# Designing an antibody Fv against YkoF

Our target is a bacterial protein with a putative thiamin/hydroxymethyl pyrimidine-binding YkoF domain.

Target sequence: MLITAQFSIYPLKVENYGDYVYDTVRIVKSFGLDVTVGPTSSVTYGDSELIFKAFNEVMRQFEGKVHFVFVITLSNACPKP

Starting Fv, with VH and VL each numbered sequentially: VH: EVQLVESGGGLVQPGGSLRLSCAASGYTSDAYLLNWVRQAPGKGLEWMGWISNISGAAIYADSVKGRFTFSLDTSKSTAYLQMNSLRAEDTAVYYCARDNLTRNEQYWGQGTLVTVSS VL: DIQMTQSPSSLSASVGDRVTITCKASQNINKDLAWYQQKPGKAPKALIYSASKLLSGVPYRFSGSGSGTDFTLTISSLQPEDFATYYCQQDKLLEWTFGQGTKVEIK

Modelled complex:
């Protein structure tokens, strides 16, 4: 189903936290998803199965490298981007 | 360590078709982007696009969109570049380049020469 | 489209010299810039990613700096193996654009 996903990542106890934020956006884009980067979070729109695969890959890429909080908000009621 | 080897280059007439291969060996990350980059004789580097091994998504540069197609055979660890409607300006050394999604590992093949001439 | 302009197009230098190459983007690319070395008949070799981060195995005499639109590659003491062509490359939005190259030759 088509959804909008707002997401932000919060790496813990690292000096290079901005690198992980950029990498998260790049990983999502590598799934062919457009990403709008905002001041506090990012937004993508697309097929829910594809978006969940992208978010899973973000977590897999950071597993064992950094502890994080990944905040995700999903809606099926948002207008098309 | 990953090693990439391109093959399939050669001489082809304008309007013709050619398929290049990019075979990978060695240890590799699970997720990567496979980029195609070409370099005309005596000229600089021109990015042509990429294909993702995880998502299958492909992005093409405007100069090749519609004429070139990327594909992957993950069971053979091989990427393919199908080139159709070839033109003289497509004459170049063609490289494949792989990077992981976090940019700290990058590998290039040696290149294969494609010559488009009558 | 993002355009990348390198300066100079070529330069002559002696072993031991400090070499500086600049790269200008047509729009803000934050720190999404890489530097490559290419020797004749060889594939490019990545030196620097994210404007200033060295790839593994790259000598510390190579350094990169800058953000936004203006970037610099510095070789602090040129070695014989450093005579090559150098390219900058932006990768904002996972789309690559290369500069036209800078050839570093023996004086």
């Amino acid at each position: 189903m088509l959804i909008t996903a707002q997401f932000s990542i919060y790496p813990l106890k690292v000096e290079n936290y901005g690198d992980y934020v950029y990498d998260t956006v790049r990983i999502v884009k590598s799934f062919g998803l457009d990403v709008t980067v905002g001041p506090t979070s990012s937004v993508t729109y697309g097929d829910s199965e594809l978006i969940f695969k992208a978010f899973n890959e973000v977590m897999r890429q950071f597993e064992g490298k950094v502890h994080f909080v990944f905040v995700i908000t999903l809606s099926n009621a948002c207008p098309k981007p | 360590e990953v090693q990439l080897v391109e093959s399939g280059g050669g001489l082809v007439q304008p309007g013709g078709s050619l398929r290049l291969s990019c075979a990978a060996s060695g240890y590799t990350s699970d997720a990567y982007l496979l980029n195609w980059v070409r370099q005309a004789p005596g000229k600089g580097l021109e990015w042509m696009g990429w294909i993702s091994n995880i998502s299958g998504a492909a992005i093409y540069a405007d100069s090749v969109k519609g004429r070139f197609t990327f594909s992957l055979d993950t069971s053979k660890s091989t990427a393919y570049l199908q080139m159709n409607s070839l033109r003289a300006e497509d004459t170049a050394v063609y490289y494949c380049a792989r990077d992981n999604l976090t940019r700290n590992e990058q590998y290039w093949g040696q290149g294969t020469l494609v010559t488009v001439s009558s | 489209d993002i355009q990348m302009t390198q300066s100079p197009s070529s330069l002559s230098a002696s072993v031991g010299d400090r070499v500086t190459i600049t790269c200008k983007a047509s729009q803000n690319i934050n720190k999404d810039l890489a530097w490559y070395q290419q020797k004749p008949g060889k594939a490019p070799k990545a030196l620097i990613y994210s404007a200033s981060k060295l790839l593994s195995g790259v000598p510390y005499r190579f350094s990169g700096s800058g953000s936004g639109t203006d970037f610099t590659l510095t070789i602090s003491s040129l070695q014989p193996e450093d005579f090559a062509t150098y390219y900058c490359q932006q990768d904002k939005l996972l789309e690559w654009t290369f500069g036209q190259g800078t050839k570093v030759e023996i004086k």

Every structure and binding effect here is a computed estimate, still awaiting experimental confirmation.

## Trial 1: VH S55H, VH L101F, VL K53D

We begin with the starting Fv as our reference. VH S55 hydrogen-bonds to the target's S30 backbone and touches its F31, VH L101 rests on target I27, and VL K53 pairs with target D19.

This variant's predicted grip is looser than before. VH F101 reaches more of the target, but the hydrogen bond and salt bridge disappear. An aspartate probably makes a poor partner for acidic D19.

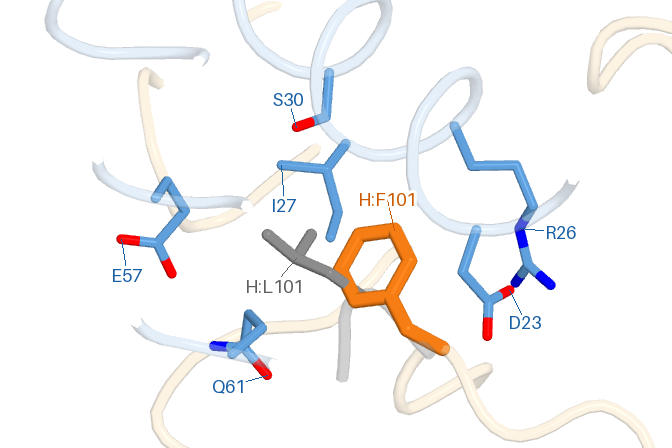
VH L101F near target R26, I27 and S30, with the old side chain gray, the new one orange and the target blue. Only one of the repeated predictions is pictured each time, with dashes for its possible hydrogen bonds; the text goes by what most predictions agree on, which may be fewer bonds.

## Trial 2: VH S55N, VH L101I

We revisit VH S55, on target S30 and F31, and VH L101, on target I27.

Together, these swaps are likely detrimental to binding. VH N55 bonds to the backbone of target F31 instead of S30, while VH I101 adds target R26 and S30. Contacts grow overall, so they don't explain the decline.

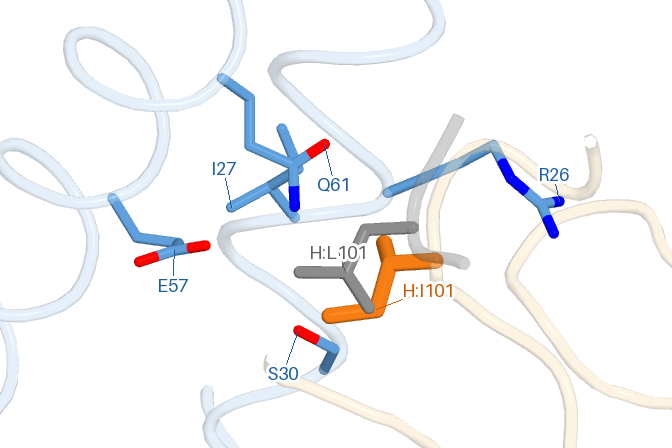
VH L101I beside target R26, I27 and S30.

## Trial 3: VH S55K, VL D91L

Now the serine on target S30 becomes lysine, and VL D91, which grazes target R26, becomes leucine.

This Fv is expected to bind far less avidly than the reference. No reliable pose emerges, though extra positive charge might be unwelcome near target R26.

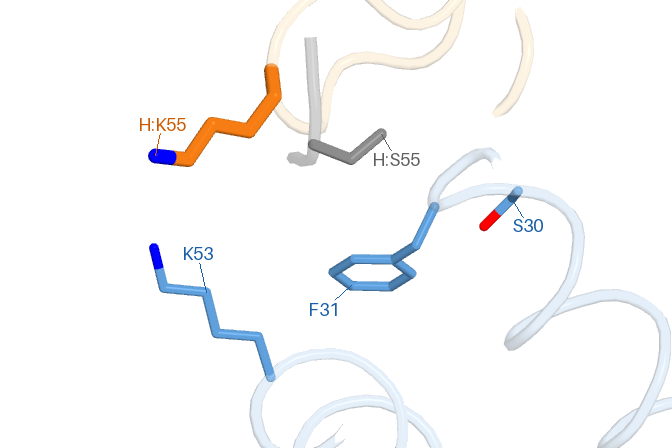
VH S55K with target S30, F31 and K53.

## Trial 4: VH L33I, S55I and R103T

VH L33 and S55 both meet target S30, while VH R103 has no lasting partner.

These swaps sharply reduce predicted binding. The Fv cannot be placed with confidence; perhaps two β-branched side chains fit poorly around target S30.

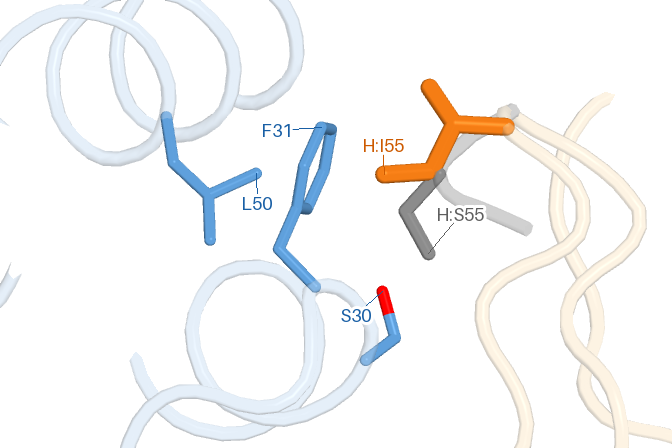
VH S55I with target S30, F31 and L50.

## Trial 5: VH S55D, L101P and R103N

Again we change VH S55 and the unengaged VH R103, now alongside VH L101, the contact with target I27.

In the model, the complex is strongly destabilized. Its geometry is uncertain, but proline could distort CDR-H3, and aspartate may be costly to bury against target F31.

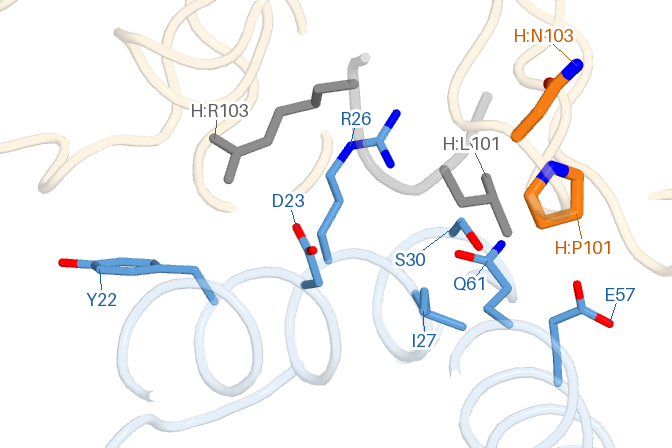
VH L101P and R103N near target D23, R26 and I27.

## Trial 6: VH I54P, VH N104R

VH I54 leans on target F31, and VH N104 makes no consistent contact.

For this pair, the model expects binding to rise. VH P54 sits against target E57, and VH R104 forms a salt bridge with target D23. Hydrogen bonds also appear from VH S52 to the target's S30 backbone and from VL D32 to its Y22. Charge pairing and a stiffer CDR-H2 may both contribute. We carry both swaps into the new reference.

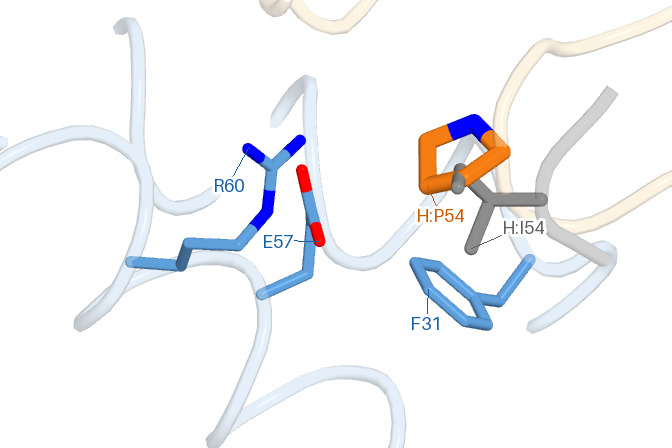
VH I54P with target F31, E57 and R60.

## Trial 7: VH S29V, L101P and T102S

The VH S29 backbone bonds to target R60 and Q61. VH L101 covers target R26 and I27, and VH T102 meets target D23, I27 and Q61.

The modelled grip is much looser than before. The Fv shifts, VH V29 disengages, and both new CDR-H3 residues merely brush the surface. Their smaller side chains probably cannot maintain the packing around target I27.

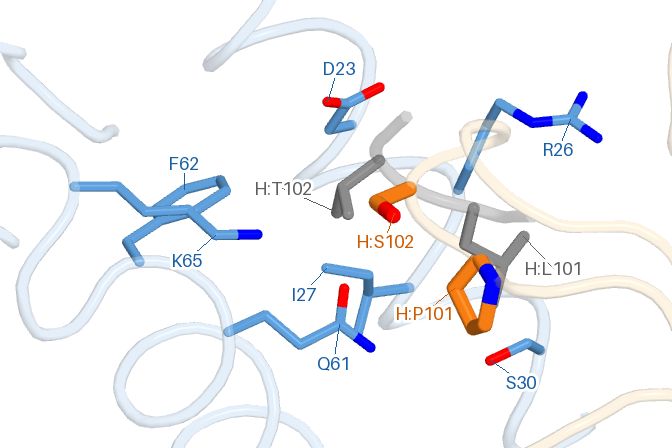
VH T102S and L101P near target D23, I27 and Q61.

## Trial 8: VH A31R, VL D91E

VH A31 touches target Q61 and bonds to it through the backbone. VL D91 skims target Y22 and R26.

This pair is predicted to be highly detrimental to binding. Yet VH R31 gains a salt bridge to target E57, and VL E91 gains one to target R26. The cost may lie in CDR-H1, where the arginine approaches positively charged target R60 and VH S29 loses its hydrogen bonds.

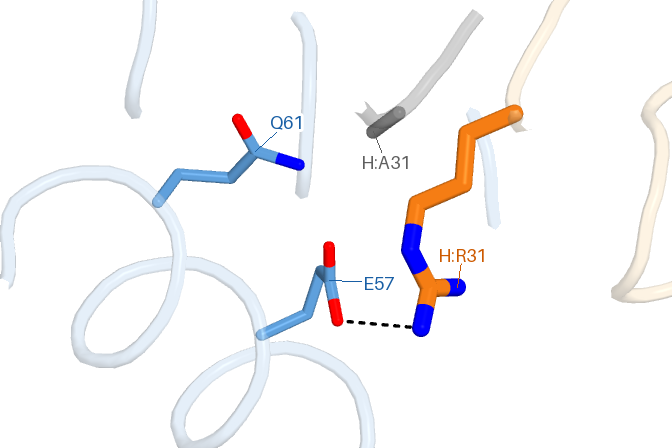
VH A31R beside target E57 and Q61.

## Trial 9: VH A57I, VL K53R, VL L55Q

VH A57 touches target F31, VL K53 pairs with target D19, and VL L55 has no regular partner.

This Fv is expected to bind about as avidly as the reference. Each new residue keeps its predecessor's role, which may be why little changes. We keep the existing reference.

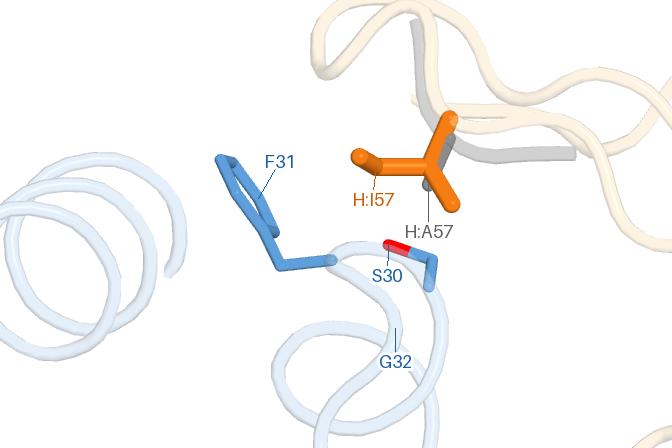
VH A57I with target S30, F31 and G32.

## Trial 10: VH D30L, VH N100L, VL D91R

These residues make only glancing contacts: VH D30 with target Q61 and K65, VH N100 with target R26, and VL D91 with target Y22 and R26.

The swaps greatly reduce computed binding. Without a dependable pose, we can only suspect that removing acids and adding arginine is unfavorable near the target's basic residues.

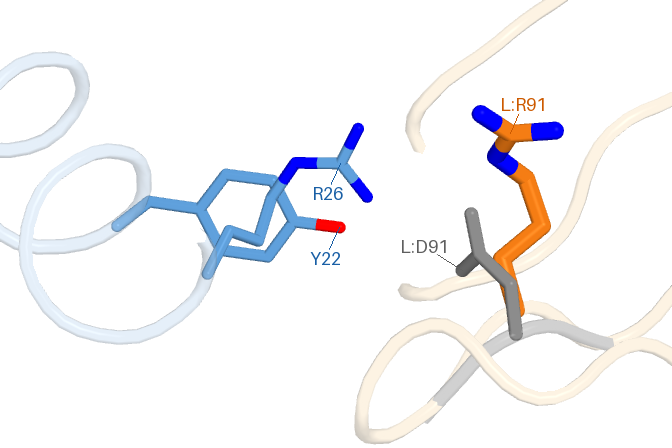
VL D91R near target Y22 and R26, with the variant laid onto the reference pose.

## Trial 11: VH D30R, VH N100M

We return to VH D30, at the fringe of target Q61 and K65, and VH N100, beside target R26.

The modelled complex is markedly destabilized. Neither new side chain engages firmly, and VH S29 and A31 lose their backbone bonds to target Q61. Once more, an arginine near target R60 may unsettle CDR-H1.

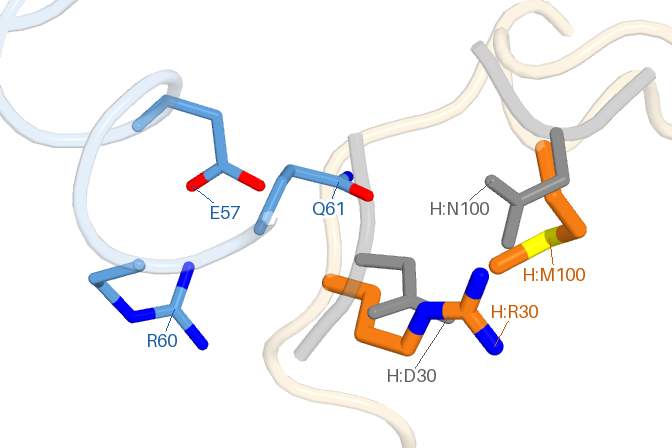
VH D30R and N100M near target E57, R60 and Q61, with the reference laid onto the new pose.

## Trial 12: VH S55Q, VL K53R

VH S55 holds the target's S30 backbone beside F31, and VL K53 bridges to target D19.

Here the model expects binding to fall steeply. Those contacts survive, and VH Q55 even adds a bond to target S30, though VL D32 loses its bond to target Y22. Since VL K53R appears tolerated in trial 9, suspicion falls on the bulkier glutamine, but the contacts hardly explain so large a drop.

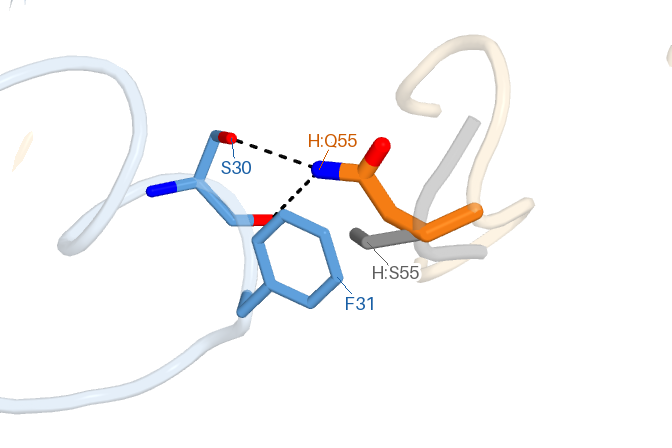
VH S55Q beside target S30 and F31.

## Trial 13: VH A57I, VL K53R, VL W96Y

We again change VH A57, on target F31, and VL K53, on target D19. Joining them is VL W96, which has no persistent target contact.

The predicted grip is far tighter than before, and all three swaps enter the reference. Their own partners stay the same, but VL Y49 now meets target Y22 and VL L94 reaches target G32 and L33, while CDR-H1 gives up backbone bonds. Comparison with trial 9 suggests that VL Y96 indirectly helps the light chain settle, although VL L55Q is also absent here.

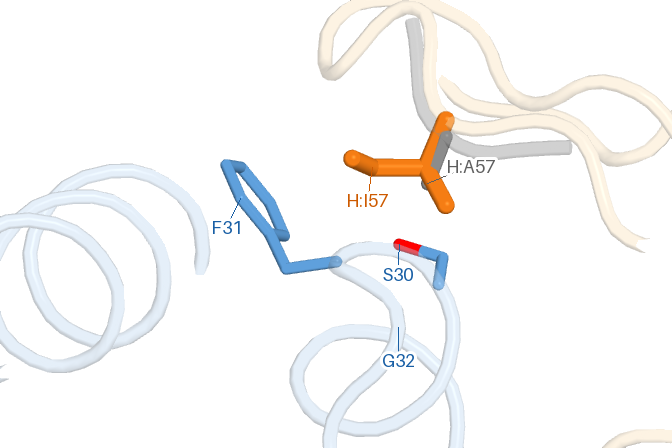
VH A57I near target S30, F31 and G32.

## Trial 14: VH T102W, VH R104L

VH T102 touches target D23 and Q61. VH R104 lies along target D19 and Y22, forming salt bridges with D19 and D23.

These swaps are expected to be severely detrimental to binding. VH W102 spreads across more of the target and bonds to its Q61, but VH L104 disengages. The added packing apparently cannot replace the lost charge pairs.

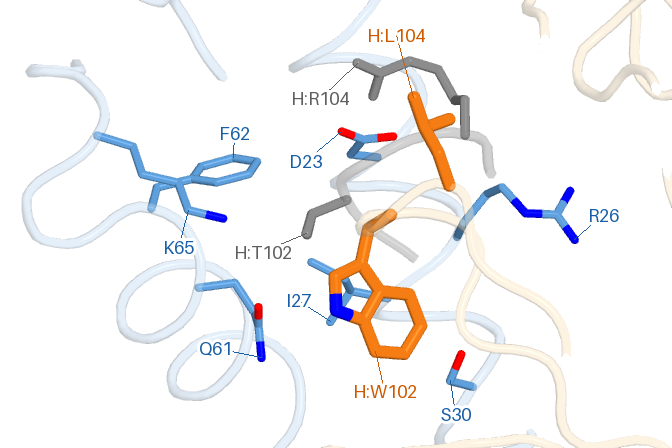
VH T102W and R104L with target D23, I27 and Q61.

## Trial 15: VH L33Y, S55I and T102R

VH L33 rests on target S30, VH S55 bonds to that residue's backbone, and VH T102 meets target D23 and Q61.

By prediction, this Fv should bind much less avidly than the reference. VH Y33 gains bonds to the target backbone, but VH I55 cannot keep serine's, and VH R102 moves to target F62 as the pose shifts. The larger side chains plausibly push the Fv out of register.

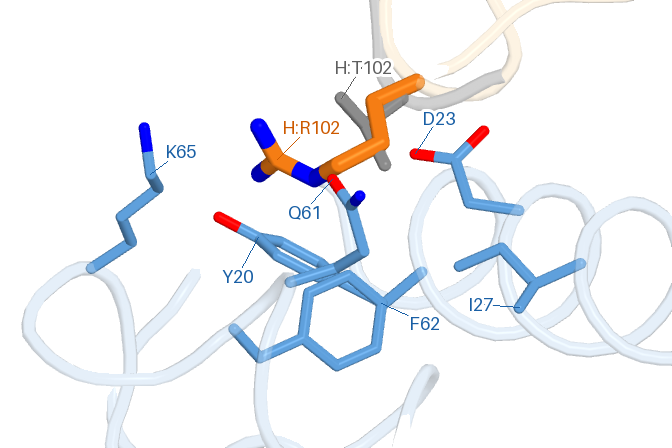
VH T102R near target D23, Q61 and F62.

## What this target wants from a binder

Our best design comes from trial 13. It carries VH I54P, A57I and N104R with VL K53R and W96Y, and its predicted binding is far stronger than at the start.

Final sequence: VH: EVQLVESGGGLVQPGGSLRLSCAASGYTSDAYLLNWVRQAPGKGLEWMGWISNPSGIAIYADSVKGRFTFSLDTSKSTAYLQMNSLRAEDTAVYYCARDNLTRREQYWGQGTLVTVSS VL: DIQMTQSPSSLSASVGDRVTITCKASQNINKDLAWYQQKPGKAPKALIYSASRLLSGVPYRFSGSGSGTDFTLTISSLQPEDFATYYCQQDKLLEYTFGQGTKVEIK

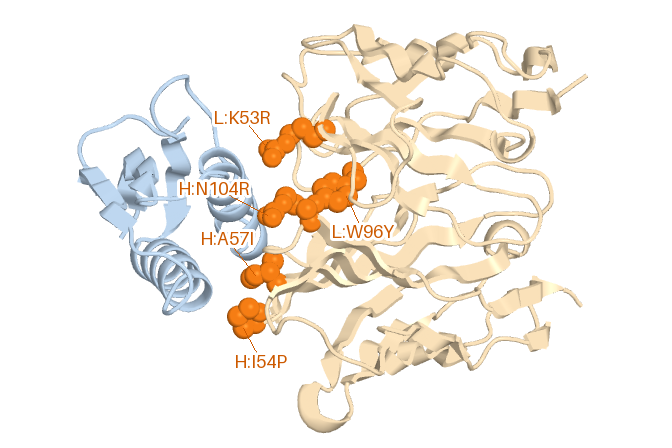
The final complex, with the target pale blue, the Fv pale orange and side chains that differ from the start as orange spheres.

The predictions favor matching charge locally. Basic residues at VH 104 and VL 53 face the target's D19 and D23 patch, while VH D30 and D99 pair with target R60 and R26, respectively.

They also favor a close fit around target S30 and F31. Small serines at VH 52 and 55 bond to the backbone there, surrounded by hydrophobic VH L33, W50, I57 and L101. Farther out, VH P54 meets target E57, compact VH A31 and T102 meet target Q61, and VL Y49 and L94 extend the packing, possibly helped by tyrosine at VL 96.

Because the swaps come in groups, individual blame remains an inference. Still, the predictions argue against enlarging VH S55, putting proline at VH 101, placing arginine near target R60, replacing VL D91 or removing the charge at VH 104. They favor preserving this fit over simply adding contacts.